# Fitting a nanobody to ribosomal protein uS8

The site on bacterial small ribosomal subunit protein uS8 posed a mixed chemical problem. Greasy strand residues lay beside lysines and a loop with aromatic side chains and accessible backbone. A binder had to cover the nonpolar surface without stranding polar groups away from water.

Target sequence: MGMTSDSIADLLTRIRNALMAEHLYVDVEHSKMREAIVKILKHKGFVAHYLVKEENRKRAMRVFLQYSDDRKPVIHQLKRVSKPSRRVYVSAAKIPYVFGNMGISVLSTSQGVMEGSLARSKNIGGELLCLVW

Starting nanobody (VHH), 118 residues: EVQLQASGGGLVQPGGSLRLSCAASGITVSDYQMSWYRQAPGKQREVVATITVIGITLYQDSVEGRFTISRDMAKNTVYLQMNSLKPEDTAVYFCNALDPSRDRTSYWGQGTQVTVSS

Folding the sequences together gives this model.
């Protein structure tokens, strides 16, 4: 079981480490899956914004982090759920509520990567990628 | 009729441990998102720990690493193991069952008092 084989877990770990270090941003390798997750984080206010840059043959993504007035991260925790070694799927009826309105779930569905509340409203399930709060 | 019966509270010294129990009837705990909430005097009720239908556990930052939520299907009971208790954990603790397949219909148990004092 290789840790480098979980690109989503790597993304979440790099964000977590950068927040703990109180960095303004974190640079990560780009992928469509990584960007879809970060876009949701941005829309829900967990990160400030992101930029995608193309450098030679590789695309990189710079994720600008969000802190409260007292320098505490807006993101309290990032929990990886579905892993390549053990995938986790949920029906719309079983999509977790993450501390009411304080947190979110992120799913990969037949209609794309979306936040759990949207997936629930569309009555679709999918692979439960991560929880953020 | 759904009933959630919380027990196991009490007075304990700082650094001590308690295990809260929430015995359920009228529902099957594995079909619900089960949570423990707490309410300290003069404060709003807050979620402490949750176990989802599929078994994922979530913890408030202040209790992560110290509290463990679990469920026993044979006894239809949810537990909160509280270790390394601190005075700020003093509160009335409530069990909650949330039906994730509906418009967030939920059931509440009676509270059990936890007091952490030397």
């Amino acid at each position: 079981m290789g840790m480098t084989s979980d690109s989503i877990a790597d993304l979440l770990t790099r964000i977590r480490n950068a927040l703990m270090a109180e960095h303004l941003y974190v640079d990560v390798e780009h992928s469509k899956m990584r960007e879809a997750i970060v876009k949701i984080l941005k829309h829900k206010g967990f990160v400030a914004h992101y930029l995608v840059k193309e450098e030679n043959r590789k695309r990189a993504m710079r994720v600008f982090l969000q802190y409260s007035d007292d320098r505490k991260p807006v993101i309290h925790q990032l929990k990886r759920v579905s892993k390549p070694s053990r995938r986790v799927y949920v029906s719309a009826a079983k999509i977790p509520y993450v501390f009411g309105n304080m947190g979110i779930s992120v799913l990969s569905t037949s209609q794309g990567v979306m936040e759990g509340s949207l997936a629930r409203s569309k009555n679709i399930g999918g692979e439960l990628l991560c929880l953020v709060w | 009729e759904v009933q959630l019966q919380a027990s196991g509270g009490g007075l304990v010294q700082p650094g001590g441990s308690l295990r809260l129990s929430c015995a359920a009837s009228g529902i099957t705990v594995s079909d619900y998102q089960m949570s423990w909430y707490r309410q300290a005097p003069g404060k709003q009720r807050e979620v402490v720990a949750t176990i989802t239908v599929i078994g994922i556990t979530l913890y408030q930052d202040s209790v992560e690493g110290r509290f463990t939520i679990s469920r026993d299907m044979a006894k239809n009971t949810v537990y909160l193991q509280m270790n390394s208790l601190k005075p700020e954990d003093t509160a009335v603790y409530f069990c909650n069952a949330l039906d994730p397949s509906r418009d967030r219909t939920s059931y509440w148990g009676q509270g059990t008092q936890v007091t952490v004092s030397s």

Every structure and binding effect described here was computed, and none was measured. Numbering runs sequentially along each chain, not by an antibody scheme. Each variant was built on the parent sequence, meaning the best design up to that point.

## L98P

The binder's Leu98, in CDR3, rested against the target's Tyr97. Predicted binding with L98P worsened sharply. Proline held no lasting contact with the target, probably because its short ring could not reach the tyrosine and constrained the CDR3 backbone.

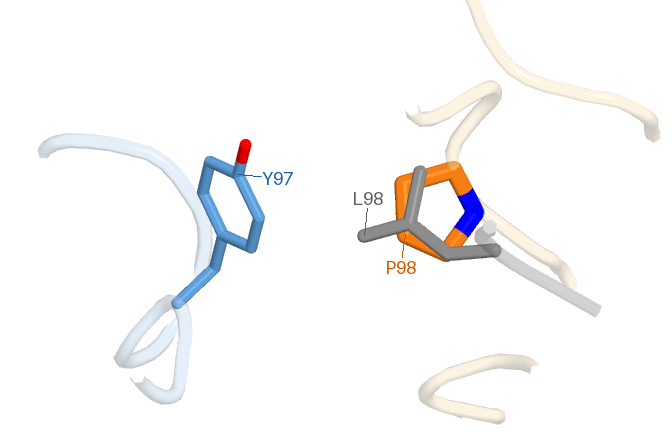
L98P beside Tyr97, with the old side chain gray, the new one orange and target residues blue. Dashes in these pictures mark polar contacts in a single prediction; a bond that most other predictions lack is treated as absent in the text.

## Q33E

Gln33, in the binder's CDR1, lay against target Tyr97 and hydrogen-bonded to its backbone. The thing to know about Q33E is that it greatly weakened the modelled interaction. Both contacts survived, so they did not explain the drop. Glutamate has glutamine's shape but is charged and cannot donate a side-chain hydrogen bond, which may have been costly so close to the target's backbone.

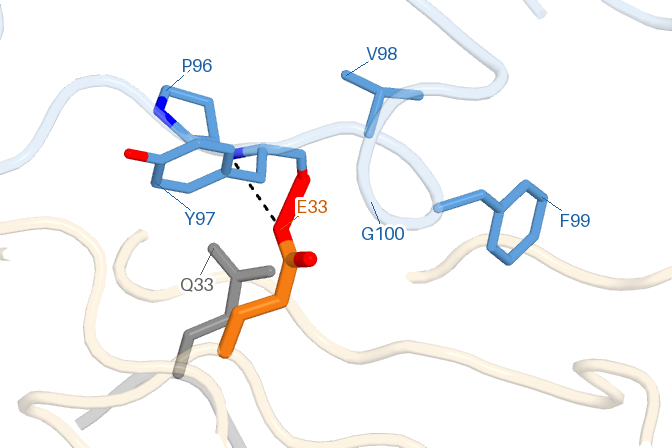
Q33E with the target loop from Pro96 to Gly100.

## T50S/V53I/T57V/L98I

On the binder, Thr50 grazed target Phe99, Val53 met Lys94, the Thr57 backbone hydrogen-bonded to Lys79, and Leu98 touched Tyr97. Judged against the parent sequence, these mutations conferred essentially no change in predicted binding, and none was kept.

Ser50, Ile53 and Ile98 retained the old contacts. Val57 only brushed Lys79, while binder Glu64 gained a hydrogen bond to target Gln77. The swaps may each have been tolerated, or small gains and losses may have cancelled.

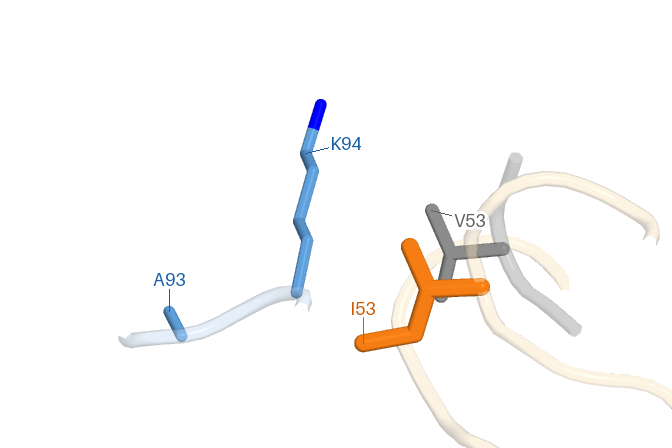
V53I near target Ala93 and Lys94.

## L58M

Leu58, in the binder's CDR2, sat among the target's Val98, Phe99, Leu131 and Trp133. Computed binding after L58M was better than that of the parent sequence, and the mutation was carried forward. Methionine touched the same residues. Its longer, unbranched, flexible chain likely fitted this hydrophobic patch more closely, with a polarizable sulfur that suits aromatic neighbors.

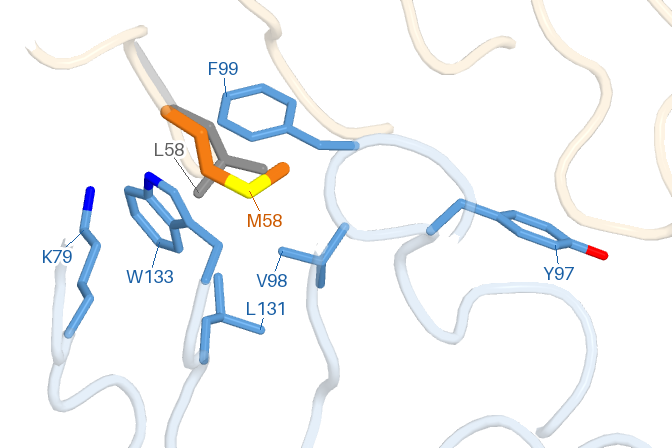
L58M among target residues including Val98, Phe99, Leu131 and Trp133.

## T52I

The binder's Thr52 leaned on target Pro96. With T52I in place, the target was predicted to be engaged worse than by the parent sequence. Isoleucine still met Pro96, but neighboring binder Val53 lost its contact with Lys94. The extra bulk may have nudged CDR2 out of position, at least with the rest of the loop as it then stood.

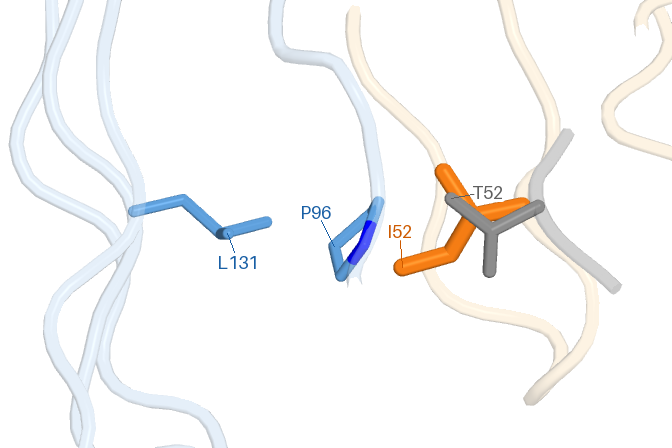
T52I with target Pro96 and Leu131.

## Q33F

This variant replaced the binder's Gln33, and its hydrogen bond to the target's Tyr97 backbone, with an aromatic ring. Should the binder carry Q33F, the prediction ran, its affinity would fall steeply. The complex could not be modelled reliably, so no new contacts could be assigned. Phenylalanine has no side-chain hydrogen-bonding group, a plausible reason for the loss.

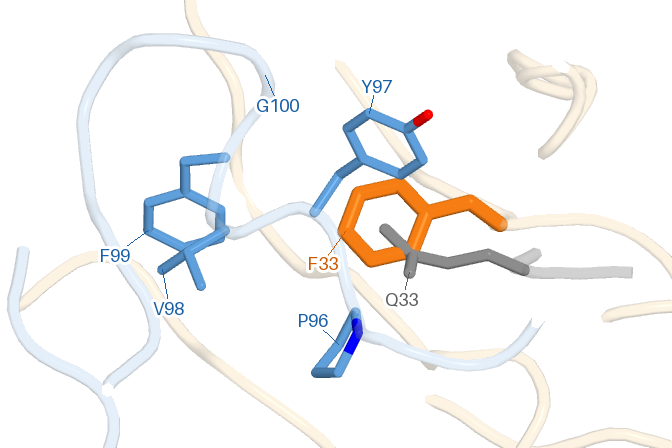
Q33F alongside target Pro96, Tyr97, Val98 and Phe99.

## I56V/T57V/Y59W/S101Q

Binder Ile56 touched target Lys79 and Val81, the Thr57 backbone bonded to Lys79, Tyr59 skimmed Phe99 and Trp133, and Ser101 met Ala93. Modelled binding with these mutations worsened greatly.

Val56, Val57 and Gln101 preserved those contacts. Trp59 reached Gln77 and Trp133, bonding to the latter through its backbone, and binder Glu64 bonded to Gln77. These added contacts did not account for the decline. The bulkier Trp59 or Gln101 might have strained the fit, but neither was tested alone.

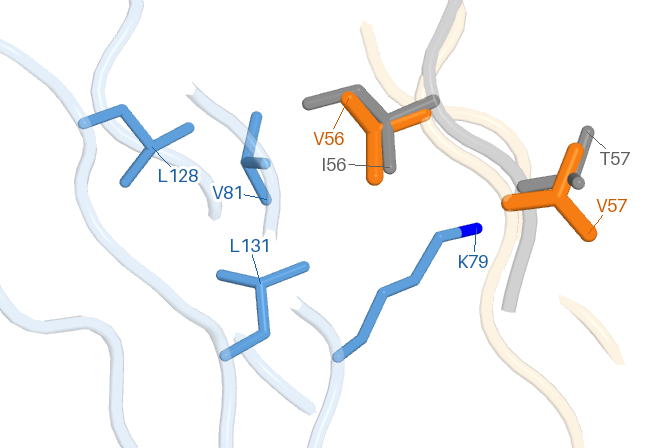
I56V and T57V near target Lys79, Val81, Leu128 and Leu131.

## I54V/I56T/T57S/S101T

The binder's Ile54 contacted target Val90, Ile56 spanned Lys79 and Val81, Thr57 made its backbone bond to Lys79, and Ser101 touched Ala93. This combination weakened the predicted interaction.

Val54 met Val88 instead of Val90, and Thr56 kept Lys79 but lost Val81. Ser57 and Thr101 held their contacts. A hydroxyl at position 56 may have suited the greasy Val81 poorly, although the blame could not be pinned on one mutation.

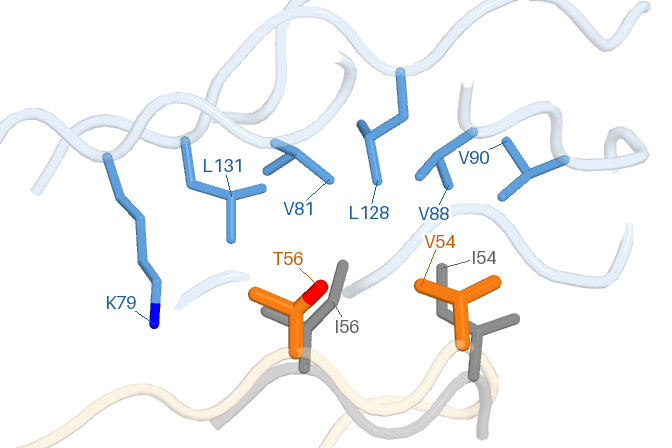
I56T and I54V with target residues including Lys79, Val81, Val88 and Val90.

## P100V

Pro100, in the binder's CDR3, lay against target Tyr97. Judged against the parent sequence, P100V conferred no real change in computed binding and was not retained. Valine kept Tyr97 and also reached Lys94. Proline's rigid ring therefore seemed dispensable, and the added nonpolar contact brought no net benefit.

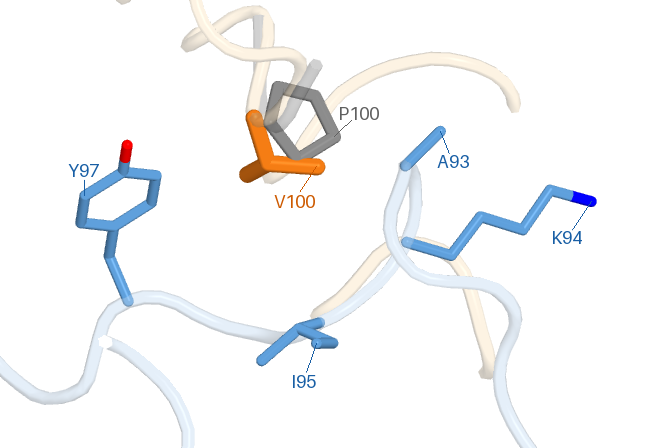
P100V with target Ala93, Lys94, Ile95 and Tyr97.

## Q33V

Here a small branched side chain replaced the binder's Gln33 at the target's Tyr97. Predicted binding after Q33V was far worse than that of the parent sequence, and no trustworthy bound arrangement emerged. With charged, aromatic and small aliphatic replacements all faring badly, the site appeared to need glutamine's reach and neutral amide.

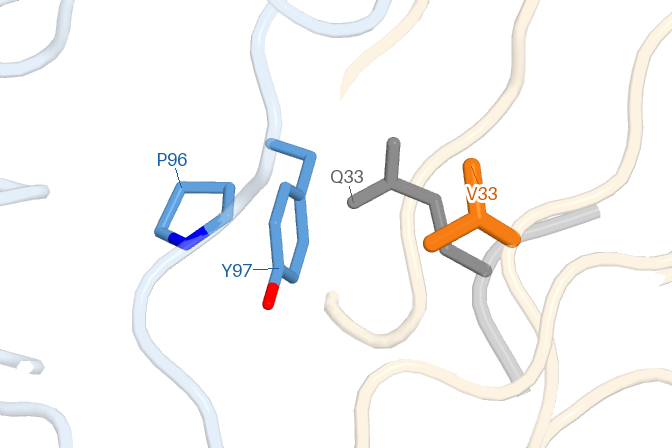
Q33V near target Pro96 and Tyr97.

## Y59I

The binder's Tyr59 made only glancing contact with target Phe99 and Trp133. With Y59I in place, the target was engaged about as well in the model as by the parent sequence, which stayed unchanged. Isoleucine skimmed the same residues, suggesting that the tyrosine ring contributed little in this background.

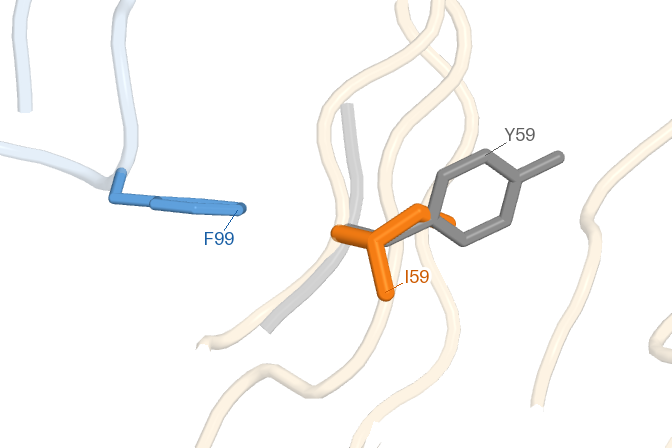
Y59I near target Phe99.

## S101D

Binder Ser101 sat against target Ala93. Should the binder carry S101D, its affinity was expected to fall. Aspartate kept only faint contact with Ala93, and binder Gln33 stopped resting against Tyr97. A carboxylate prefers water to an alanine neighbor, so it may have drawn this part of CDR3 away.

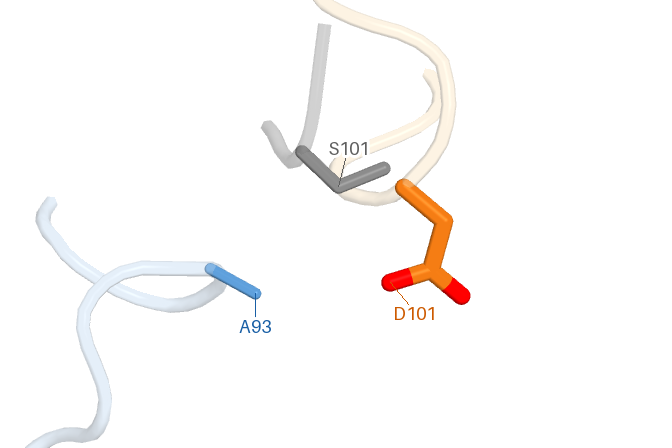
S101D beside target Ala93.

## T52I/I54V/I56V/P100T

On the binder, Thr52 touched target Pro96, Ile54 touched Val90, Ile56 met Lys79 and Val81, and Pro100 met Tyr97. Predicted binding with these mutations improved, and together they joined Met58 in the new parent sequence.

Ile52 and Val56 kept their partners, and Val54 shifted to Val88. Thr100 stayed against Tyr97 and added a hydrogen bond to the Ala93 backbone. The backbone of binder Asp31 gained a bond to Lys94, while Gln33 lost its side-on contact with Tyr97 but kept its hydrogen bond.

Each CDR2 mutation had already appeared in a variant predicted to bind worse, so context evidently mattered. The smaller valines may have made room for Ile52, or Thr100 may have outweighed their costs.

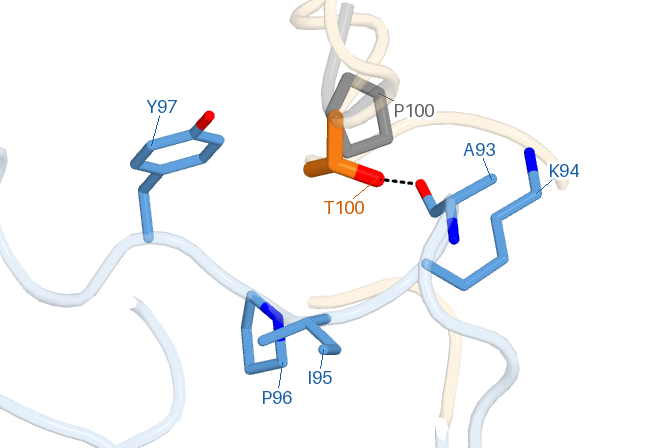
P100T against the target stretch from Ala93 to Tyr97.

## T100A

The binder's Thr100 bonded to the backbone of target Ala93 and lay against Tyr97. The thing to know about T100A is that it weakened the computed interaction. Alanine touched Lys94 and Tyr97 but could not form the Ala93 bond. Because valine had only matched proline earlier, this single change suggested that threonine's hydroxyl was worth more here than nonpolar contact alone.

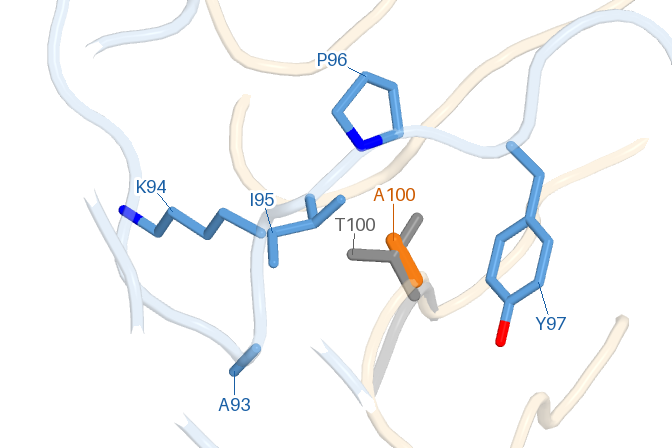
T100A with target residues including Ala93, Lys94 and Tyr97.

## D31E/Y59F/L98Y/T100M

Binder Asp31 and Tyr59 made backbone hydrogen bonds to target Lys94 and Trp133, respectively. Leu98 and Thr100 both touched Tyr97, and Thr100 also bonded to Ala93. Judged against the parent sequence, these mutations conferred greatly diminished predicted binding.

Glu31 had no stable partner, and Phe59 merely grazed Phe99 and Trp133. Tyr98 stayed on Tyr97, while Met100 touched Pro96 and Tyr97 without bonding to Ala93. Binder Ser101 also lost a backbone-to-backbone bond with Ala93. The loss of this polar network probably drove the decline, though no single mutation could be held responsible.

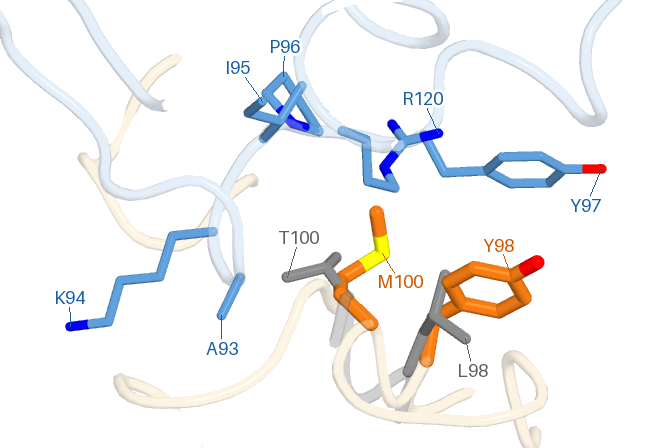
T100M and L98Y with target residues including Ala93, Pro96, Tyr97 and Arg120.

## The resulting design

The best design overall carried T52I/I54V/I56V/L58M/P100T. It was predicted to bind far better than the starting nanobody, with a confidently modelled interface.

Final sequence: EVQLQASGGGLVQPGGSLRLSCAASGITVSDYQMSWYRQAPGKQREVVATIIVVGVTMYQDSVEGRFTISRDMAKNTVYLQMNSLKPEDTAVYFCNALDTSRDRTSYWGQGTQVTVSS

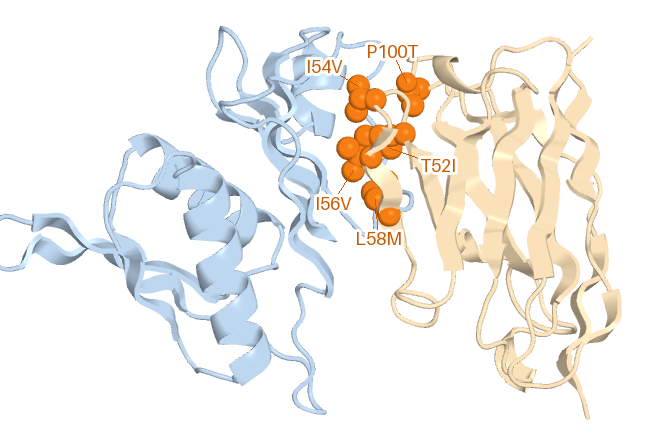
The final complex, with the target pale blue, the binder pale orange and side chains that differ from the start as orange spheres.

## What this target wants

The predictions favored a hydrophobic CDR2. Methionine at binder position 58 suited the target patch of Val98, Phe99, Leu131 and Trp133. Ile52, Val54 and Val56 covered Pro96, Val88 and the Lys79/Val81 surface, but were supported only as a set with Thr100.

Along the target loop, the predictions favored neutral hydrogen-bonding side chains: Gln33 for the Tyr97 backbone and Thr100 for the Ala93 backbone, with a small, uncharged Ser101 next door. Position 98 was best left as an aliphatic residue long enough to reach Tyr97. Bonds from the binder's backbone at Asp31, Thr57 and Tyr59 supported the interface.

The models argued against replacing Gln33, putting proline at 98 or aspartate at 101, removing the hydroxyl at 100, and introducing Ile52 alone. They also gave no reward for extra contacts as such, since variants that gained them could be predicted to bind no better, or much worse.